Target, a thioesterase domain-containing protein from the fungal family Strophariaceae: MSTPNKHWPALSELSPDDSLHISPEAISRISGNAPLSIKEAAVLWYRLLGFRGEKGFGYAVRRRLEVKEVAVEPSPDDPEKLSAKMVCELEVVPDMCNAEGVLSHGCMAGLMDEGSAIALLLMRLTEGGDHVIGVSQTLNVFFHHPAPGVGSRIRIVNRSVSTQDEVGCCQSEIWDIQNHRLIVTGSQLQMMPSTPAPSAGKNQD

Starting design, an 83-residue minibinder: SKFKGMDFDNPTNYYYLLYVVEKLYERMKNDDEDAFKELEEILEEVKDDDDVFSAVADLLEDLMKKSGIKIDRITSIIKLFSN

Predicted structure:
């Protein structure tokens, strides 16, 4: 006899703030050429990434984060190579800052980790995949300018780089909008979960 | 199939499934026949995971209760896959 080992809260047990409802109006305001379903996935997967039915690290940050643009566009270096782009913005508030009152490295790393992973997922979904977010293998981060303080707006630009095989590559950069500065860049490698081998008598595609 | 073999110990996958079912309910309220077929396919795919099957069934019941719109066909489909 097996005993269930997991009980994720039912949707009705979640706070109203954790609702999975995504209004069509909110989706329509997202710019970029991606299909509406891919724009919706971008918003949905931000909610799903930190979803445990309770308020964890970054909860307040995710709630204020605005998805501004979702696109699937040709690479500048090869027009046959597509890449997903997801641009987000938010205002820096005190809970994002270190003791010196500036946006913390931890918060920036978290934003890049989540945003680049979602961009990679969006590309996989565009290719017809049914995978969820993979497992992070590395996140490399380079800081270029001092981070801004409270009241500044930042822009997080996330891109898929490669969706080949079991390893995906994605990247992010964060800009200080008011000062026109690149604060930080980062790259992430993800390992996809093992996919079961197809059986000879498959009953689906 | 989108959900066969999916690891529902991962809460991201679990809540994604529930999101899809909620969208199907909105379509079924509008008499979208394909949505009923998609629900049948989902229940077939998750029927061997009692916790997940129950979560889907409970979600549909909660949605009908909250909206005040009872769709007997949903109940019949759920019974088809339950013991």
């Amino acid at each position: 006899m097996s005993t269930p080992n997991k009980h994720w809260p039912a949707l009705s047990e979640l706070s109203p703030d954790d609702s999975l409802h995504i209004s069509p109006e909110a989706i329509s305001r997202i710019s970029g050429n991606a299909p509406l379903s891919i724009k919706e996935a971008a918003v949905l997967w931000y909610r799903l990434l930190g979803f445990r039915g309770e308020k964890g690290f970054g909860y307040a940050v995710r709630r204020r984060l605005e998805v501004k643009e979702v696109a699937v566009e040709p690479s500048p270096d090869d027009p046959e190579k597509l890449s997903a782009k997801m641009v987000c913005e938010l205002e820096v508030v005190p809970d994002m800052c270190n003791a010196e009152g500036v946006l913390s490295h931890g918060c920036m790393a978290g934003l890049m980790d989540e945003g680049s992973a979602i961009a990679l997922l969006l590309m996989r979904l565009t290719e017809g995949g049914d995978h969820v977010i993979g497992v992070s293998q590395t996140l490399n981060v380079f800081f270029h300018h001092p981070a801004p303080g409270v009241g500044s707006r930042i822009r997080i630009v996330n891109r898929s780089v490669s969706t080949q095989d079991e390893v995906g590559c994605c990247q992010s950069e964060i800009w200080d909008i008011q000062n026109h500065r690149l604060i930080v860049t980062g790259s992430q490698l993800q390992m996809m979960p093992s996919t079961p081998a197809p059986s000879a008598g498959k009953n689906q595609d | 199939s989108k959900f066969k073999g999916m690891d529902f110990d991962n809460p991201t996958n679990y809540y994604y499934l529930l999101y899809v079912v909620e969208k199907l309910y909105e379509r079924m309220k509008n008499d979208d026949e394909d949505a009923f077929k998609e629900l049948e396919e989902i229940l077939e795919e998750v029927k061997d995971d009692d916790d997940v099957f129950s979560a889907v069934a409970d979600l549909l019941e909660d949605l009908m209760k909250k909206s005040g719109i009872k769709i007997d066909r949903i109940t019949s489909i759920i019974k088809l896959f339950s013991n």

The site combines a loop-rich stretch near the target's N-terminus, including Trp8, Pro9 and Leu11, with a helix bearing Glu40, Leu44, Trp45 and Leu48. The binder meets it mainly with helix 1, helped by the preceding loop and helix 3. Every structure here, and every gain, loss or tie, is computed rather than measured.

The first mutant is S1N, and its predicted engagement with the target remains steady. The binder's Ser1, at the tip of a loop, only grazes the target's Asp130, and asparagine finds no lasting partner. The starting design remains the running best.

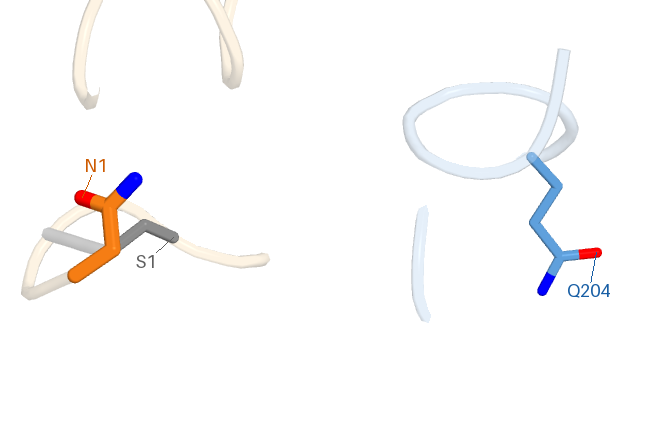
S1N near the target's Gln204, with the old side chain gray, the new one orange and target residues blue. Only one of the repeated predictions is pictured each time, with dashes for its possible hydrogen bonds; the description keeps to bonds found in a majority of the models.

Next come P11L, Y14I and Y16M together in helix 1, and predicted affinity is far lower. In the running best, Pro11 lies against the target's Trp8 and Arg52, Tyr14 against Trp8, and Tyr16 against Leu44, Trp45 and Leu48. The mutant cannot be placed reliably. Replacing so many rings may spoil the fit, but no single mutation can be blamed.

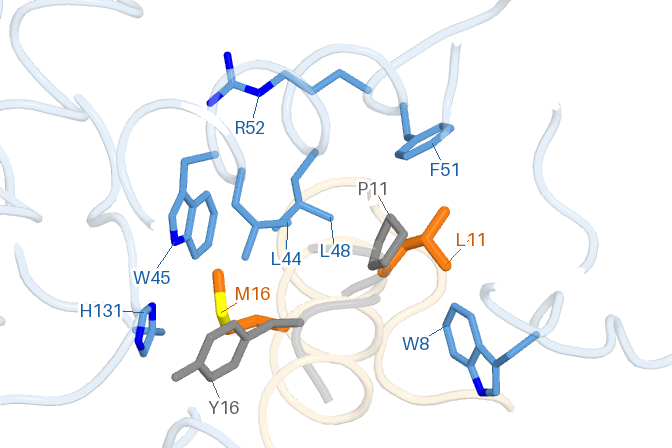
Y16M and P11L, with the target's Trp8, Leu44, Trp45, Leu48 and Arg52.

For modelled binding, L18Y is harmful. Leu18 in helix 1 rests on the target's Leu11, a natural pairing of aliphatic side chains. Tyrosine leaves the binding mode uncertain, perhaps because its long, rigid ring does not fit there.

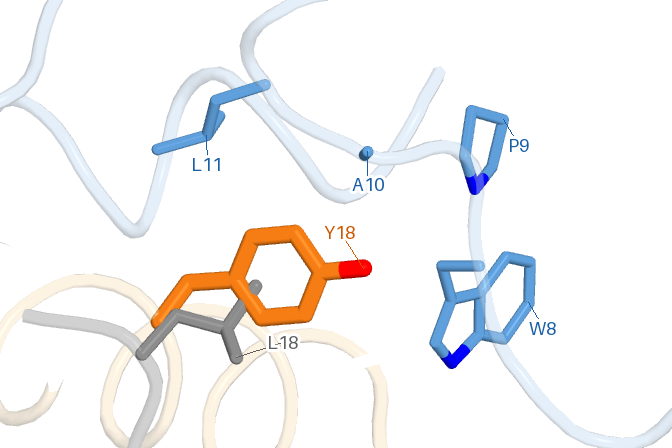
L18Y beside the target's Trp8, Pro9, Ala10 and Leu11.

The K23P mutation compromises predicted affinity. Lys23 in helix 1 forms a salt bridge with the target's Glu40. Proline removes the charge and also lacks the backbone NH that a helix needs, so either effect could explain why no dependable complex emerges.

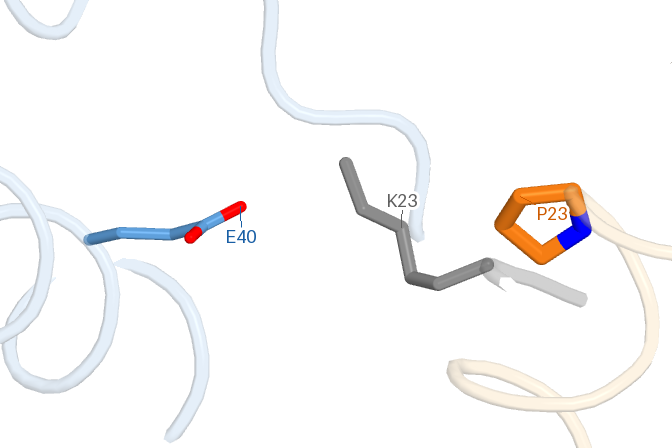
K23P opposite the target's Glu40.

Combining D9F, P11D and S82F leaves computed affinity lower. The binder's loop residue Asp9 touches the target's Lys6, while Ser82, in the tail, has no regular partner. The mutant's placement is unclear. Putting a charge where Pro11 met the target's Trp8 could be costly, though the other mutations may contribute.

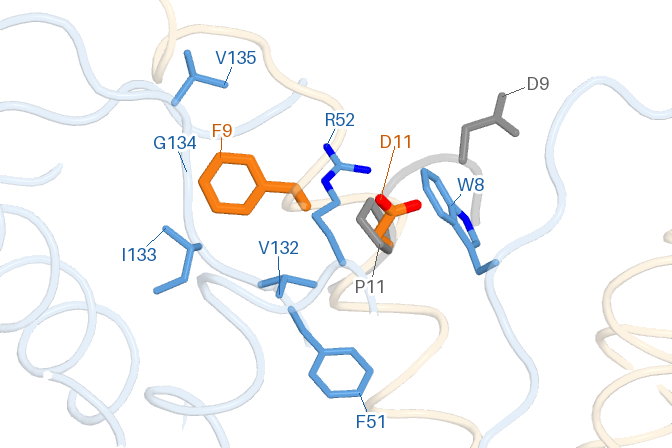
D9F and P11D laid onto the earlier design's pose, with the target's Trp8, Phe51 and Arg52.

With P11W, N13I and D51M, predicted engagement fades. Tryptophan is much bulkier than the binder's Pro11, Asn13 in helix 1 had no stable target contact, and Asp51 in helix 3 lay against the target's Pro4. Without a trustworthy arrangement for the mutant, their effects cannot be separated.

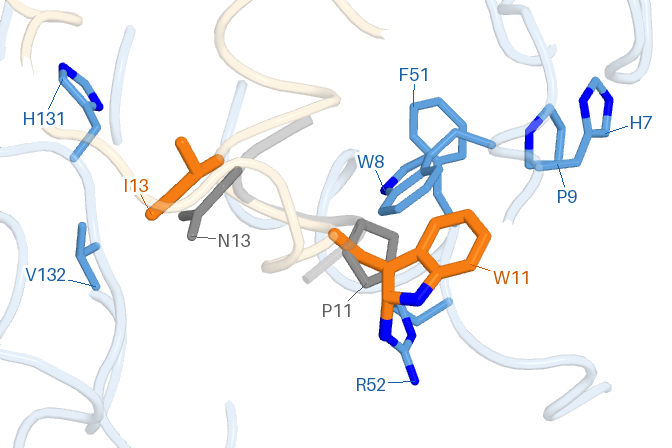
P11W and N13I, with the target's His7, Trp8, Phe51 and Arg52.

The P11D, Y15F and K23R mutant has far lower modelled affinity than the running best. Tyr15 in helix 1 sits among the target's Trp8, Leu11, Leu14 and Phe51 and hydrogen bonds to the backbone of Pro9. Phenylalanine lacks its hydroxyl, while arginine preserves the charge of the binder's Lys23. No clear binding mode results. Changing Pro11 is again a suspect, although it is never changed alone.

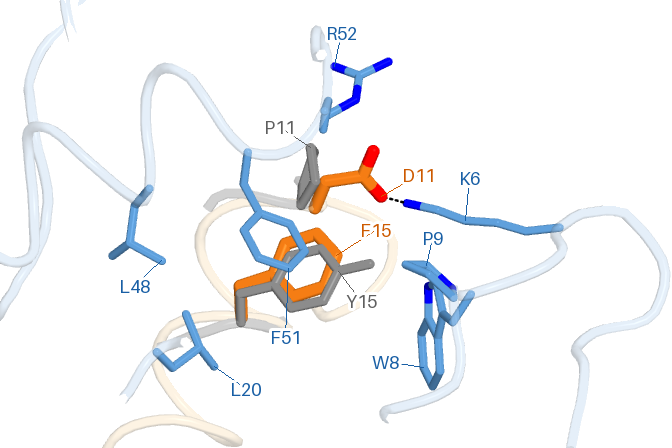
Y15F and P11D, with the target's Trp8, Pro9, Phe51 and Arg52.

For predicted binding, Y15D is inconsequential. Aspartate gives up most of the tyrosine's contacts, but the binder shifts so that Asp15 touches the target's Phe51 and forms a salt bridge with Arg52. The new charge pair may offset the lost packing. Tyr15 stays in the running best.

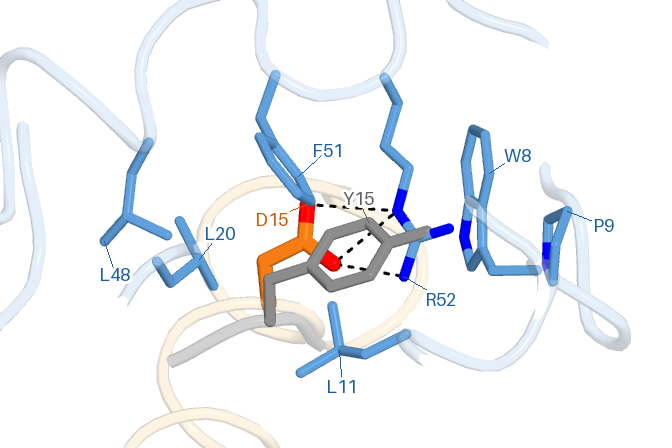
Y15D among the target's Trp8, Leu11, Phe51 and Arg52.

The Y19F mutation spares computed affinity. In helix 1, phenylalanine covers the target's Leu20 and Leu44 as tyrosine did, but cannot hydrogen bond to Glu40. The binder's Pro11 also loses touch with the target's Arg52. The hydroxyl appears dispensable, but the mutation is not kept.

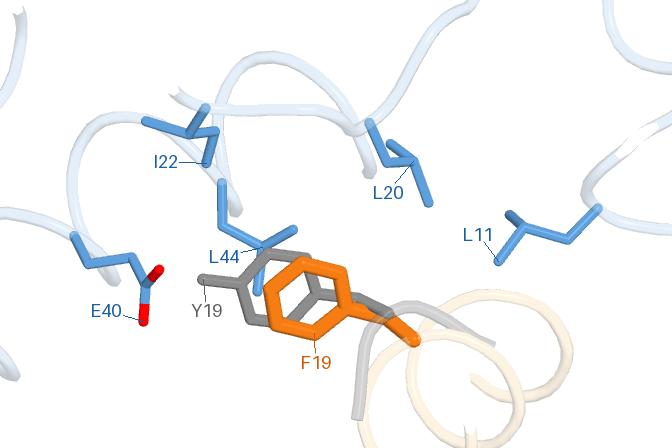
Y19F with the target's Leu20, Glu40 and Leu44.

Y14L leaves predicted affinity lower. The binder's Tyr14 lies against the target's Trp8, and with leucine the complex becomes uncertain. A broad aromatic face probably suits the tryptophan better than a short, branched chain does.

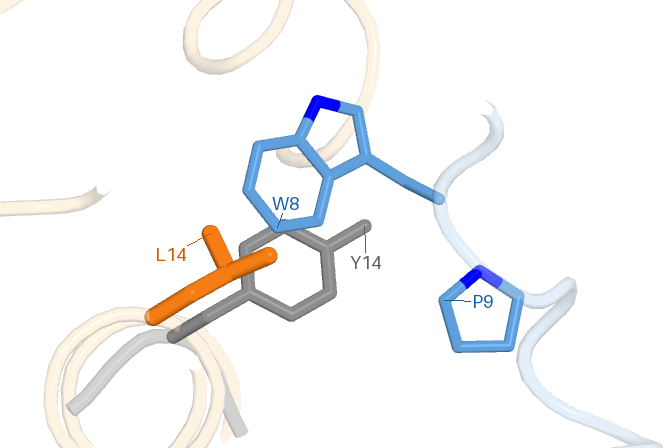
Y14L beside the target's Trp8 and Pro9.

With P11I, Y14L and Y19R, modelled engagement fades sharply, and no reliable placement is found. Y14L was unfavorable alone. The larger drop suggests an added cost from replacing the binder's Pro11, from putting a charge where Tyr19 met the target's leucines, or from both.

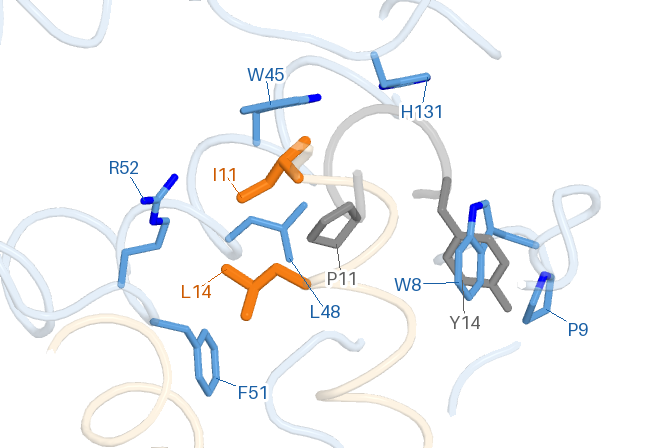
P11I and Y14L, with the target's Trp8, Pro9, Phe51 and Arg52.

The D9P mutant's predicted affinity is far lower. Asp9 lies just before helix 1, where its negative charge suits the target's nearby Lys6. Proline removes that charge and restricts the backbone, possibly distorting the entry to the helix, though the mutant's structure on the target is too uncertain to tell.

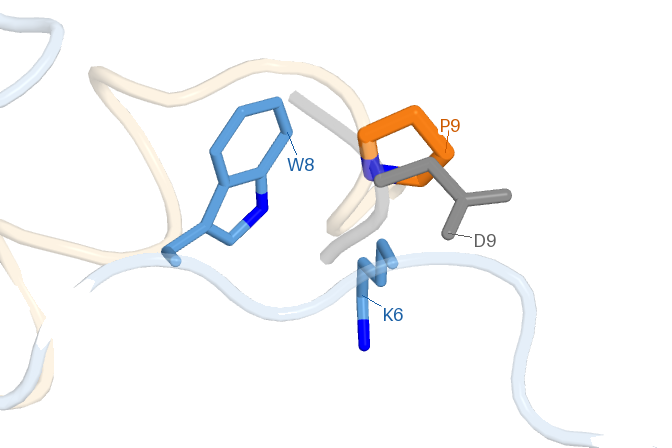
D9P laid onto the earlier design's pose, near the target's Lys6 and Trp8.

For computed binding, T12I is highly beneficial. Thr12 in helix 1 touched the target's Trp45 and hydrogen bonded to the backbone of Leu48. Isoleucine trades that bond for packing against Trp45, Leu48, Leu49 and Arg52, and its larger nonpolar surface plausibly suits this greasy patch. As the binder shifts, Tyr15 settles against the target's Pro9, while Pro11 leaves the target's Arg52 and Tyr16 leaves its Trp45. This mutant becomes the running best.

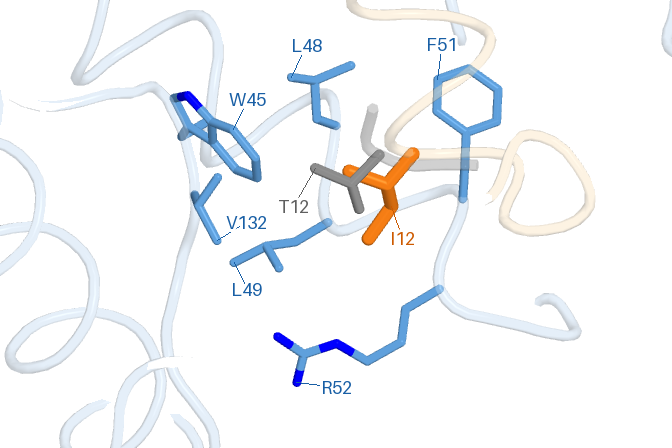
T12I against the target's Trp45, Leu48, Leu49 and Arg52.

The Y16F mutation spares predicted affinity. Either ring meets the target's Leu44, Leu48 and His131, so the hydroxyl seems to add little. The running best is unchanged.

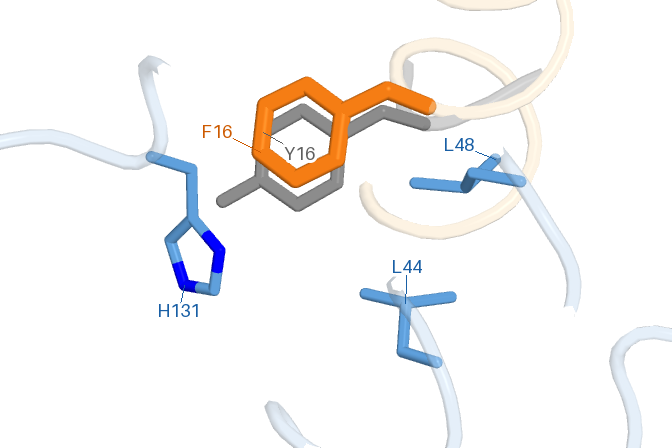
Y16F with the target's Leu44, Leu48 and His131.

E22Q leaves modelled affinity where it was. Glu22 in helix 1 brushes the target's Leu11, and neutral glutamine makes only glancing contact with Leu11 and Leu20. It is not adopted on its own.

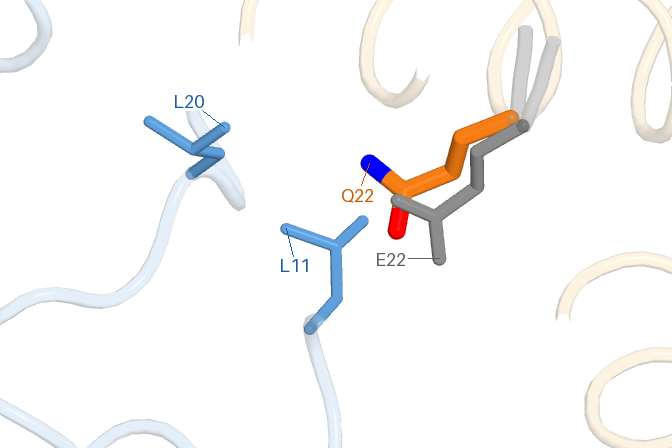
E22Q near the target's Leu11 and Leu20.

The L59A mutant's predicted engagement remains steady. Leu59 in helix 3 rests on the target's Leu11. Alanine loses that contact and the binder repositions, with no evident net cost. The running best still carries only T12I.

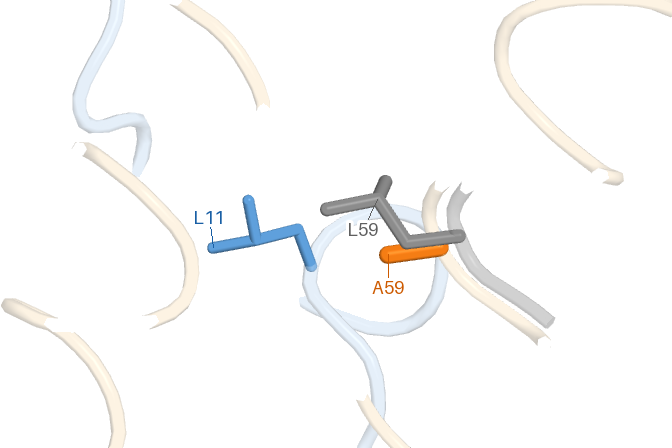
L59A facing the target's Leu11.

With Y16F, E22Q and L59A together, computed affinity is higher. Phe16 retains the tyrosine's partners, Ala59 skims the target's Leu11, and Gln22 now hydrogen bonds to the backbone of the target's Leu20. The binder shifts, and Tyr15 loses its packing against the target's Pro9. A smaller residue 59 may let glutamine reach a backbone partner, but each mutation was neutral alone, so the credit belongs to the combination. All three join the running best.

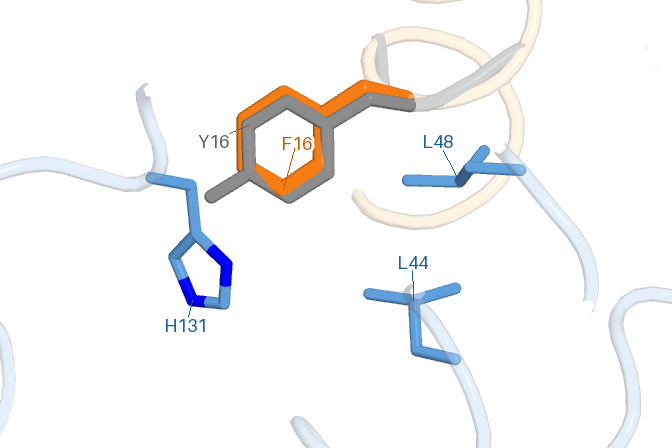
Y16F in the combined mutant, with the target's Leu44, Leu48 and His131.

For predicted binding, L63S is beneficial. Neither leucine nor serine at this helix 3 position holds a contact with the target. Elsewhere, Tyr14 gains a hydrogen bond to the backbone of the target's Pro9, Gln22 packs against its Leu11 and Asp58 against its Ala10, while Tyr19 loses the target's Leu20. The effect seems indirect, perhaps through altered packing of the binder's helices. The mutation is kept.

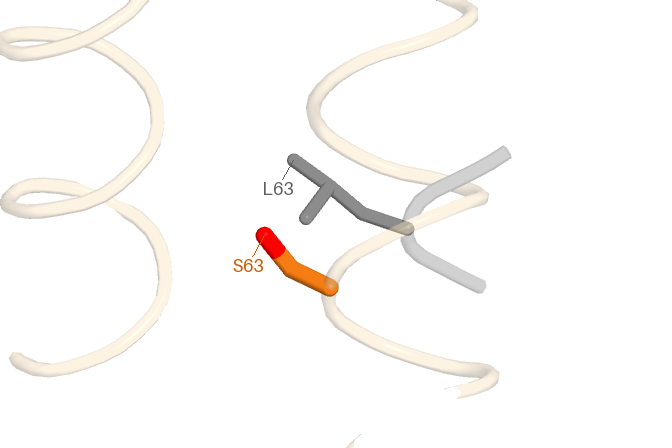
L63S, with no target residue close enough to be drawn.

The best design overall carries T12I, Y16F, E22Q, L59A and L63S. Its interface is modelled with confidence, and its predicted binding is far better than that of the starting design.

Final design: SKFKGMDFDNPINYYFLLYVVQKLYERMKNDDEDAFKELEEILEEVKDDDDVFSAVADALEDSMKKSGIKIDRITSIIKLFSN

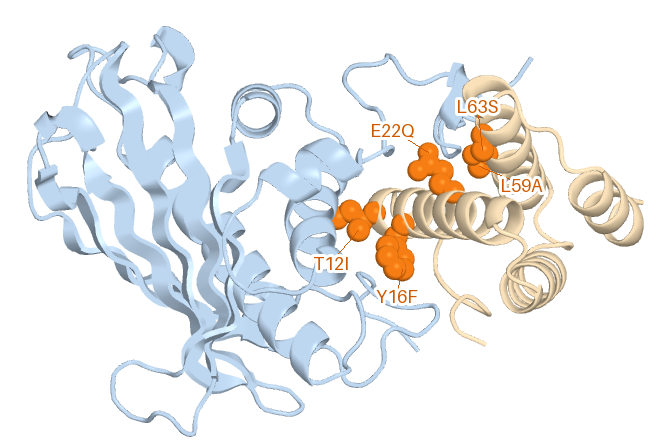
The final complex, with the target pale blue, the binder pale orange and side chains that differ from the start as orange spheres.

For this target, the predictions favor a largely nonpolar face on helix 1. The clearest gain comes from isoleucine at binder position 12, against the target's Trp45 and Leu48. They also favor tyrosine at 14 beside the target's Trp8, and leucine at 18 on its Leu11. Either tyrosine or phenylalanine serves at binder positions 16 and 19, over the target's Leu44. Tyr15 is widely connected, although aspartate can substitute in a shifted arrangement.

Around that core, the favored design keeps Lys23 opposite the target's Glu40 and uses Gln22 to reach the backbone of its Leu20. Helix 3 does well with small residues at 59, as part of the combination, and at 63, while Asp58 hydrogen bonds to the target's Ser12. The predictions argue against proline at binder positions 9 or 23, leucine at 14 and tyrosine at 18. Pro11 is prudent to keep, since every mutant replacing it fares worse, although each carries other mutations too.